Reading a Binder Interface on Granulicatella Acylphosphatase

How does a small helical protein grip a surface that offers a positive charge, exposed aromatic rings and loops rich in backbone polar groups, all within a few residues of each other? Greasy side chains suit the rings, acids suit the charge, and hydrogen-bonding groups suit the loops, but each must fit beside the others. The target is the acylphosphatase from Granulicatella, one of a family of small enzymes that cleave acyl phosphates. Every structure and outcome below is computed, not measured; the rankings rest on a model's own scoring of the interface.

Target sequence: MITRQIRVWGRVQGVGFRFFTQQLAIQLEITGTVQNKMDGSVLAVAQGEPNAVNRFIERVKASTSPYGRVDRYEECSLMDAPLFTKFEII

Starting binder, 93 residues: SFHKFIDKLGDEAAEFLEKKEKNPEKFLKKLFKEIVEFIKKDGNPEHGKILIFFARQIKIVFAKNYPDHEKVFKEFDKKLDELEKEVDELEKQ

Predicted starting complex, target first:
Amino acid sequence: MITRQIRVWGRVQGVGFRFFTQQLAIQLEITGTVQNKMDGSVLAVAQGEPNAVNRFIERVKASTSPYGRVDRYEECSLMDAPLFTKFEII
Amino acid sequence: SFHKFIDKLGDEAAEFLEKKEKNPEKFLKKLFKEIVEFIKKDGNPEHGKILIFFARQIKIVFAKNYPDHEKVFKEFDKKLDELEKEVDELEKQ
């Protein structure tokens, strides 16, 4: 079980990105969170099986929203992440 | 604004699914009404097209979560088809 973080910039707010990201996480059995940030970015934290988390991250990079567009991203692994029991929109 | 409205609709759909509410028909009727009202006030046919597409995506997710409600989703699609024709006519004007 691993935890990774990705922050995406682009046309990522106002396109249902958080909704589609949560649905993808549920499909892949990922827990964590997704939130809009004040700078216009979306921040996702994904916890689960390494292959599932990596697939989630790649799908987020390609935009989970059909009307979204990811122009830039930053990602990292989280060593001290809490245990997540579900995938929440916050 | 248009972008805040889309995110609001997504949040509402996500909450409905998380709570495992039992009546997707009532939710979809409310969603459709809100979309129609927004399109009439906003007046931008490009926004209307995007909202209709987004509503279809929500319906696809709902159909997976409520597989015994096929008639509800077919009726919703029919309403969206009718709304799409209205949006197309606005674009011509």
């Amino acid at each position: 079980m691993i935890t990774r973080q990705i922050r995406v910039w682009g046309r990522v707010q106002g396109v249902g990105f958080r909704f589609f990201t949560q649905q993808l996480a549920i499909q892949l059995e990922i827990t964590g969170t997704v939130q809009n940030k004040m700078d216009g970015s979306v921040l996702a934290v994904a916890q689960g099986e390494p292959n599932a988390v990596n697939r989630f991250i790649e799908r987020v990079k390609a935009s989970t929203s059909p009307y979204g567009r990811v122009d830039r991203y930053e990602e990292c692994s989280l060593m001290d992440a809490p245990l997540f029991t579900k995938f929440e929109i916050i | 604004s248009f972008h805040k409205f889309i995110d609001k609709l997504g949040d509402e759909a996500a909450e409905f699914l998380e709570k495992k509410e039992k009546n997707p028909e009532k939710f979809l009727k409310k969603l459709f009404k809100e979309i129609v009202e927004f399109i009439k006030k906003d007046g931008n046919p490009e926004h209307g097209k995007i909202l209709i597409f987004f509503a279809r995506q929500i319906k696809i997710v709902f159909a997976k979560n409520y597989p015994d409600h096929e008639k509800v989703f077919k009726e919703f699609d029919k309403k969206l088809d009718e709304l799409e024709k209205e949006v197309d006519e606005l674009e011509k004007q």

The target's site combines a loop, Gln13 to Gly16, with a helix carrying Arg18, Phe19, Phe20, Gln22 and Gln23, and a second loop, Ser65 to Tyr67. The binder meets it with two helices. On helix 1, Asp7 and Asp11 face the polar part of the site, while Ala13, Ala14 and Leu17 lie against target Phe19. On helix 3, Ile50, Phe53 and Phe54 cover the loops and target Phe20. Each variant below is compared with the running best, which at the outset is the starting design.

Consider I50Y. Ile50, on helix 3 of the binder, rests against target Tyr67. What happens when this aliphatic side chain becomes an aromatic one with a hydroxyl?

Prediction: the variant ranks higher and becomes the running best. Tyr50 keeps target Tyr67 and adds packing on target Val15 and a hydrogen bond to that residue's backbone, while Ala14 and Leu17 lose their packing on target Phe19. The likely benefit is a polar group that can serve the loop's backbone.

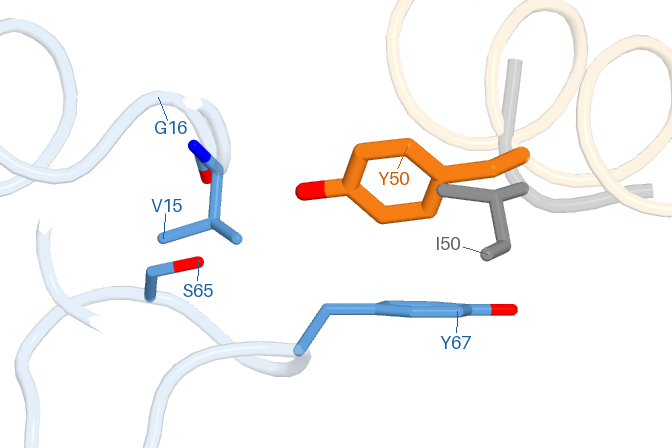
Close-up of I50Y, with the old side chain in gray, the new one in orange and target residues Val15, Gly16, Ser65 and Tyr67 in blue. Dashes in these pictures mark polar contacts in a single prediction; only those that persist from model to model count as bonds in the text.

Next, F54H. Phe54, on helix 3, packs against target Gly16, Phe19 and Phe20. Can the smaller, more polar ring of histidine take its place?

Prediction: the change is disfavored by the calculation, and Phe54 stays. His54 holds on to target Phe20 alone. Elsewhere Asp7 gains a hydrogen bond to the backbone of target Val15, and Ala14 and Leu17 regain target Phe19, yet the ranking still falls. A plausible reason is that a more polar ring is a poorer partner for the target's phenylalanines.

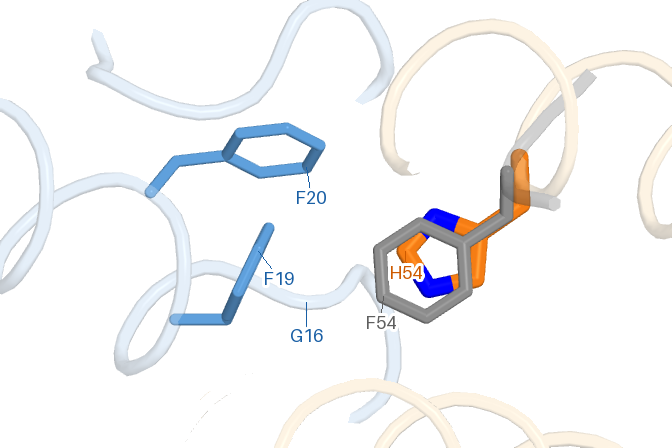
Close-up of F54H, with target residues Gly16, Phe19 and Phe20.

Return to position 50 with Y50E. In the running best, Tyr50 packs on target Val15 and Tyr67 and hydrogen-bonds to the backbone of Val15. What does a negative charge do here?

Prediction: roughly level with the running best, so the change is not carried forward. Glu50 gives up target Val15, keeps target Tyr67 and forms a salt bridge with target Arg11. The new charge pairing may offset what the tyrosine provided.

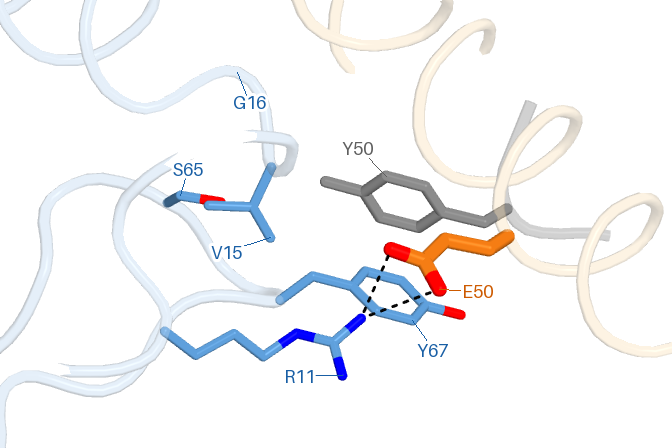
Close-up of Y50E, with target residues Arg11, Val15, Gly16, Ser65 and Tyr67.

Now two changes on helix 1, D7N and E18Y. Asp7 hydrogen-bonds to the backbone of target Gly14, packs on that residue and hydrogen-bonds to target Asn36. Glu18 packs on target Lys86 and forms a salt bridge with it. What follows when both acids become neutral?

Prediction: the pair is expected to bind far worse, and both acids are kept. Asn7 makes only slight contact with target Gly14, Arg18 and Asn36, and Tyr18 packs on Lys86 without the salt bridge. Loss of negative charge near target Arg18 and Lys86 probably matters, but the two changes cannot be separated here.

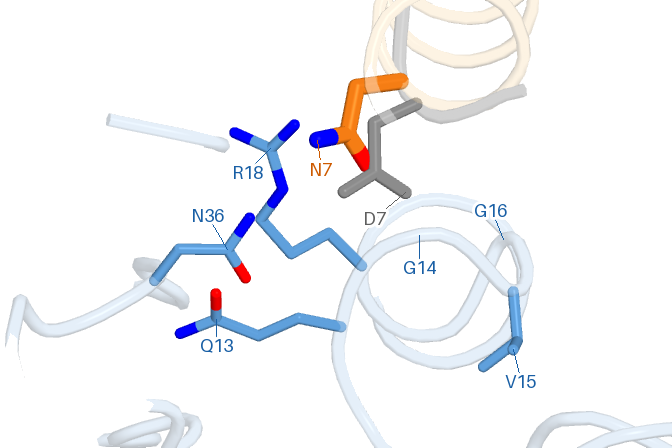
Close-up of D7N, with target residues Gln13, Gly14, Val15, Gly16, Arg18 and Asn36.

Consider G10F. Gly10, on helix 1, has no side chain to offer and only grazes target Phe19. What would a large aromatic ring do?

Prediction: computed to be about neutral, and the running best keeps Gly10. Phe10 packs on target Gly16, Phe19 and Phe20, Ala14 and Leu17 regain Phe19, and Phe54 reaches Val15. In exchange, His3 and Tyr50 lose hydrogen bonds to the backbones of target Gly14 and Val15, and Asp7 loses its packing on Gly14. The greasy gains and polar losses may roughly cancel.

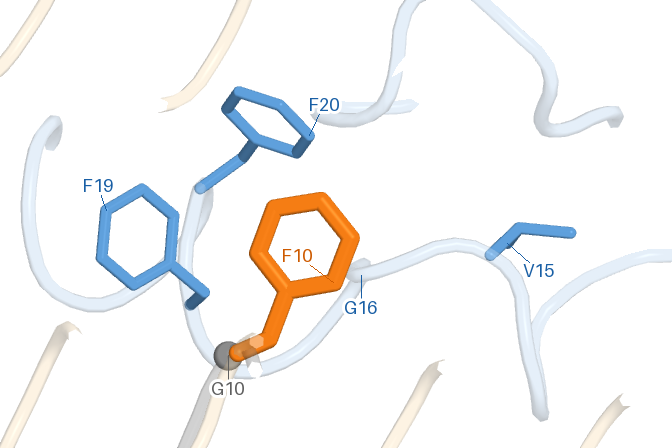
Close-up of G10F, with target residues Val15, Gly16, Phe19 and Phe20.

Take I6E with F53L. Ile6, on helix 1, packs on target Gly14 and Val15; Phe53, on helix 3, packs on target Pro66 and Tyr67. How does the interface respond to an acid at one site and a smaller greasy residue at the other?

Prediction: the double variant ranks far lower and is dropped. Glu6 still lies against target Gly14 and Val15. Leu53 loses Pro66 but keeps Tyr67, to which its own backbone now hydrogen-bonds, and Ala14 regains Phe19. Placing a charge where a greasy side chain sat is one likely cost, and the smaller residue at 53 may be another; the pair leaves their shares unknown.

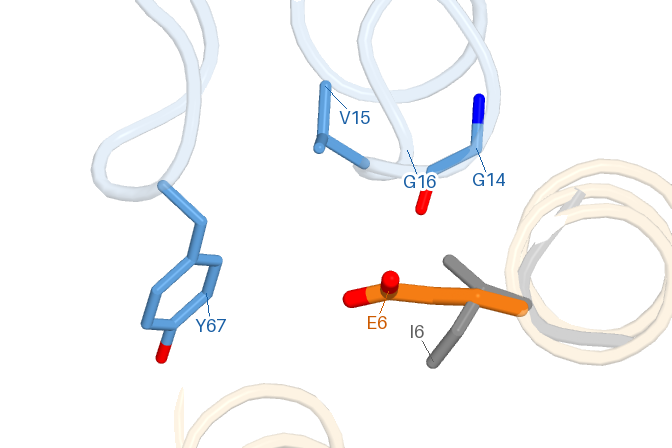
Close-up of I6E, with target residues Gly14, Val15, Gly16 and Tyr67.

Two more helix 1 changes come together, D11F and E18K. Asp11 forms a salt bridge with target Arg18, and Glu18 pairs with target Lys86. What if the first becomes aromatic and the second reverses its charge?

Prediction: the combination is predicted to bind worse, so both acids remain. Phe11 packs on target Ile89 instead of pairing with Arg18, and Lys18 finds a new salt bridge with target Glu88. Since position 18 still has a charged partner, the unpaired Arg18 is a reasonable suspect, though the pair does not prove it.

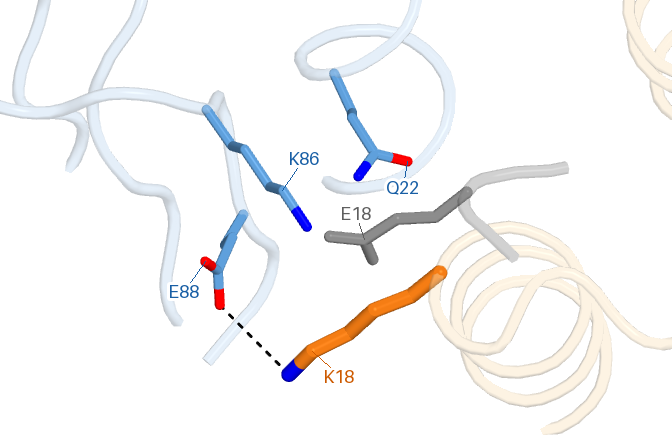
Close-up of E18K, with target residues Gln22, Lys86 and Glu88.

Consider A13R. Ala13, on helix 1, packs its small side chain on target Phe19. Is there room for a long, positively charged one?

Prediction: strongly disfavored by the calculation, and Ala13 is retained. Arg13 keeps only a trace of contact with target Phe19. Its length and charge probably suit this close, greasy contact poorly.

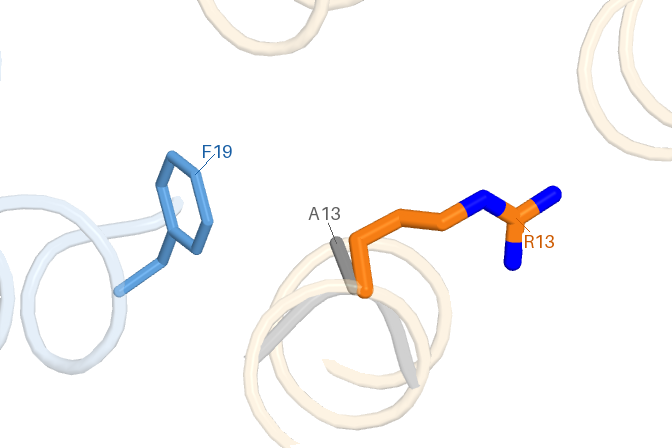
Close-up of A13R, with target residue Phe19.

Position 53 is now changed alone, as F53V. Phe53 packs on target Pro66 and Tyr67. Is a smaller, branched aliphatic residue enough?

Prediction: the variant ranks lower, and Phe53 stays. Val53 keeps target Tyr67 but loses Pro66. Nearby, Tyr50 loses its hydrogen bond to the backbone of target Val15 and Ile58 its packing on Phe19, while Asp7 gains a hydrogen bond to the Val15 backbone and Ala14 regains Phe19. The simplest inference is that valine is too small to cover both loop residues.

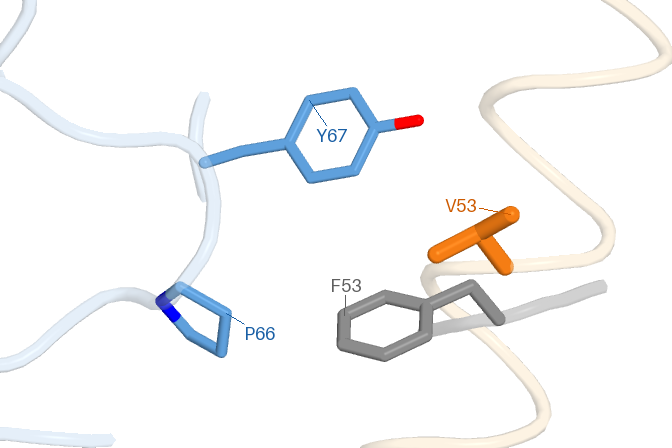
Close-up of F53V, with target residues Pro66 and Tyr67.

Next, E46K. Glu46 sits on helix 3 with no steady contact to the target. Does reversing its charge matter?

Prediction: essentially unchanged, and Glu46 is kept. Lys46 has no steady target contact either, which fits the flat result.

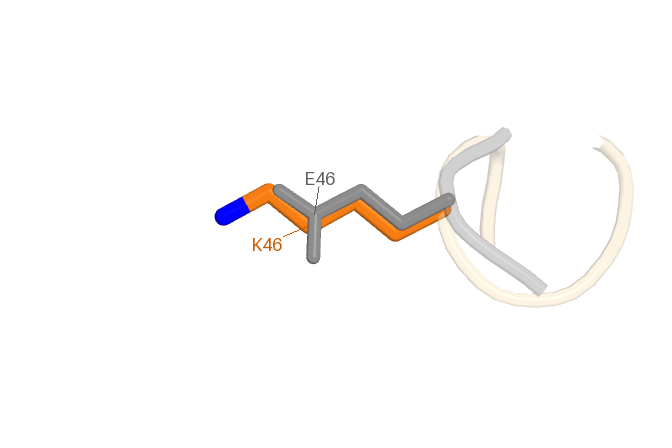
Close-up of E46K, where no target residue is close enough to be drawn.

Y50F asks a narrow question. Tyr50 packs on target Val15 and Tyr67 and hydrogen-bonds to the Val15 backbone. What is left when only the hydroxyl is removed?

Prediction: the change is computed to be unfavorable, and Tyr50 remains. Phe50 packs on target Tyr67 alone, losing both the packing on Val15 and the hydrogen bond. In this setting the hydroxyl appears to earn its place, since phenylalanine has nothing polar to replace it.

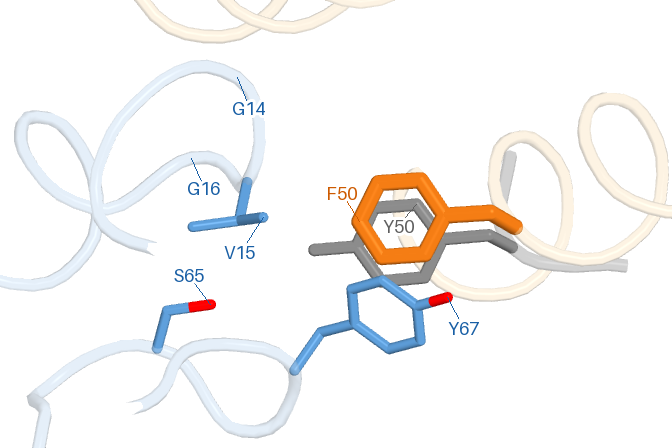
Close-up of Y50F, with target residues Gly14, Val15, Gly16, Ser65 and Tyr67.

G10F returns, this time with N65Y. Gly10 only grazes target Phe19, and Asn65, on helix 3, has no steady target contact. What do two aromatic residues do together?

Prediction: the pair is predicted to improve binding, and both changes enter the running best. Phe10 packs on target Gly16, Phe19 and Phe20; Tyr65 packs on target Gln23 and hydrogen-bonds to it. Ala14 and Leu17 regain Phe19, and Phe54 reaches Val15. His3 loses its hydrogen bond to the Gly14 backbone, and Asp7 loses its packing on Gly14 and its hydrogen bond to Asn36. As G10F alone was about level on the same background, Tyr65 seems to contribute, either by itself or in concert with Phe10.

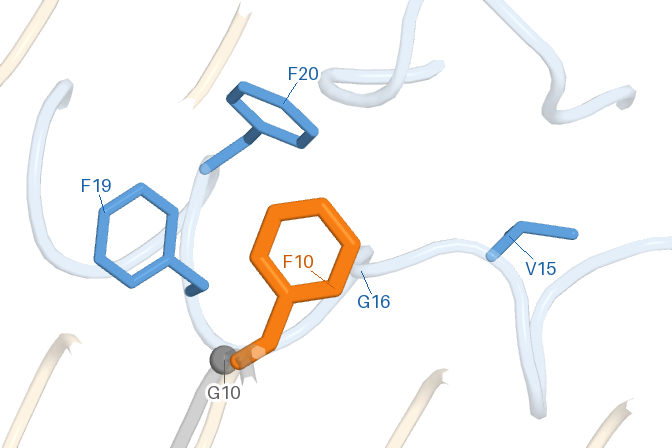
Close-up of G10F, with target residues Val15, Gly16, Phe19 and Phe20.

On this new background, consider I6Q with A14Y. Ile6 packs on target Gly14 and Val15, and Ala14 on target Phe19. Can a polar residue and a bulky aromatic one replace them?

Prediction: the pair ranks far lower and is not adopted. Gln6 keeps target Gly14 but not Val15. Tyr14 leaves Phe19 for target Gln22 and Ile89, with a hydrogen bond to the Ile89 backbone. Glu18 regains its salt bridge with Lys86, and Gln57 loses Pro66. Tyrosine's bulk may disturb the contact with Phe19, but the change at position 6 could also contribute.

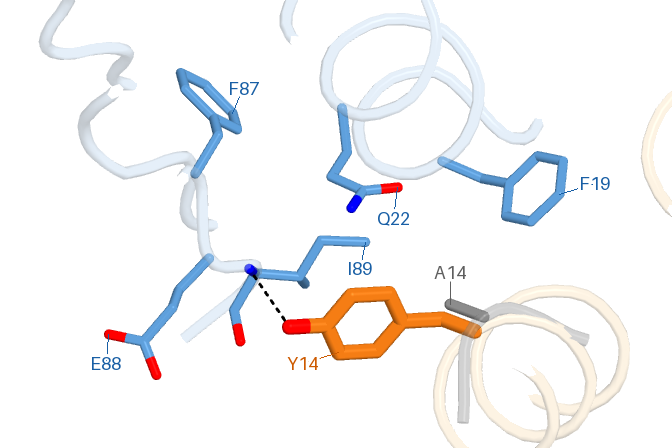
Close-up of A14Y, with target residues Phe19, Gln22, Phe87, Glu88 and Ile89.

Now A13V with L17M. Ala13 and Leu17 both pack on target Phe19. How much do these modest greasy swaps matter?

Prediction: binding is expected to be much worse, and the original pair stays. Val13 and Met17 both still pack on target Phe19. His3 regains its hydrogen bond to the Gly14 backbone and Glu18 its salt bridge with Lys86, while Gln57 loses Pro66. These contacts do not explain so large a drop, nor do they show which change drives it.

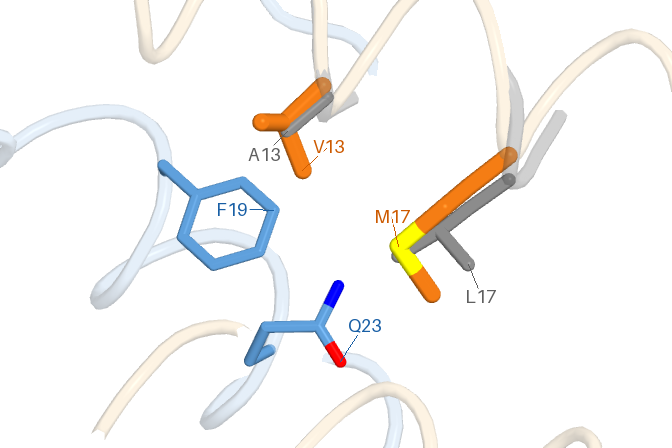
Close-up of L17M and A13V, with target residues Phe19 and Gln23.

Position 14 is next changed alone, as A14L. Ala14 packs on target Phe19. Does a larger greasy side chain do more?

Prediction: the larger residue is heavily disfavored, and Ala14 is kept. Leu14 packs on target Gln22 and Ile89 instead of Phe19, Ala13 loses Phe19 too, and Gln57 loses Pro66. The added size probably displaces the close contact around Phe19.

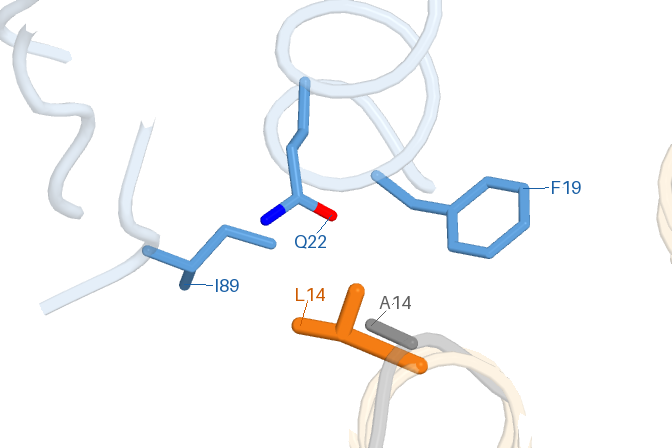
Close-up of A14L, with target residues Phe19, Gln22 and Ile89.

A14G goes the other way, removing the small side chain that packs on target Phe19. Is less bulk an advantage?

Prediction: the change is predicted to impair binding severely, and Ala14 remains. Gly14 has only faint contact with target Phe19 and Gln22, and Gln57 again loses Pro66. With no side chain, glycine likely leaves Phe19 poorly covered.

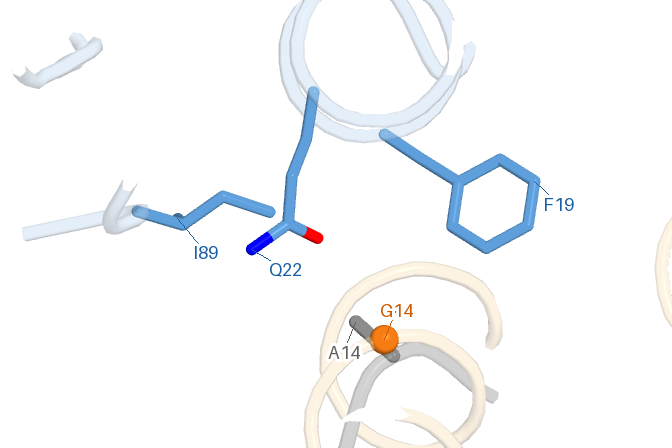
Close-up of A14G, with target residues Phe19, Gln22 and Ile89.

Finally for position 50, consider Y50I. In the current running best, Tyr50 packs on target Tyr67 and hydrogen-bonds to it, rather than to the Val15 backbone. What does an aliphatic side chain do on this background?

Prediction: the variant ranks higher and becomes the running best. Ile50 packs on target Tyr67 without a hydrogen bond, and Asp7 gains a salt bridge with target Arg18. That new charge pairing may help, though the contacts do not show why it appears. Tyrosine was favored over isoleucine before Phe10 and Tyr65 arrived, so the preference seems to depend on its surroundings.

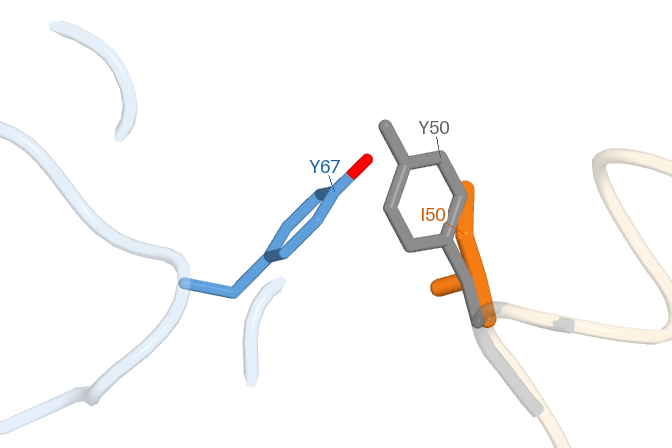
Close-up of Y50I, with target residue Tyr67.

The overall best is this last running best. With Ile50 restored, it differs from the starting design only by G10F and N65Y, and it is predicted to bind far better than that design, through an interface modelled with confidence.

Best design: SFHKFIDKLFDEAAEFLEKKEKNPEKFLKKLFKEIVEFIKKDGNPEHGKILIFFARQIKIVFAKYYPDHEKVFKEFDKKLDELEKEVDELEKQ

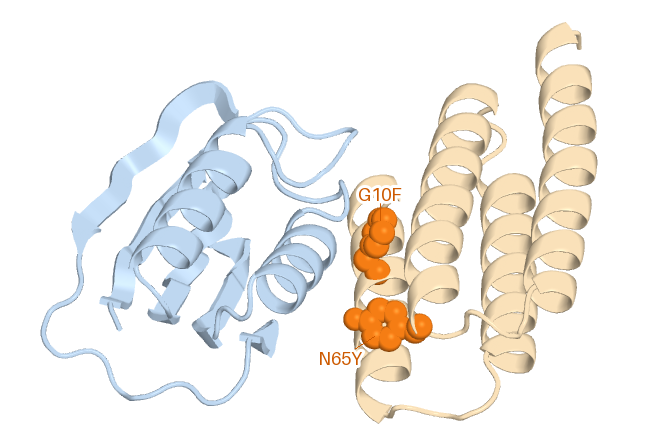
The whole final complex, with the target in pale blue, the binder in pale orange and the side chains that differ from the start as orange spheres.

What does this target want from a binder? The predictions favor a small residue facing target Phe19: alanine at 14 outranks glycine and leucine, each tried alone, and alanine at 13 outranks arginine. Valine at 13 and methionine at 17 were tried only together, so keeping Ala13 and Leu17 is the cautious choice. Around the target's loops and Phe20, they favor full aromatic side chains at 53 and 54, where valine and histidine fall short. Phe10 adds greasy cover but was about neutral alone; its value appears alongside Tyr65, which reaches target Gln23.

Near target Arg18, acids at 7 and 11 look worth keeping, and a greasy residue at 6 suits target Gly14 and Val15. All three rest on paired changes, so the doubt remains, as it does for Glu18 near Lys86. Position 50 depends on context: tyrosine was favored when it could hydrogen-bond to the Val15 backbone, isoleucine once Phe10 and Tyr65 were in place. Position 46, away from the target, tolerates a charge reversal. What the predictions advise against is bulk or charge pressed against Phe19, shrinking the aromatic at 53, and judging any position apart from its neighbors.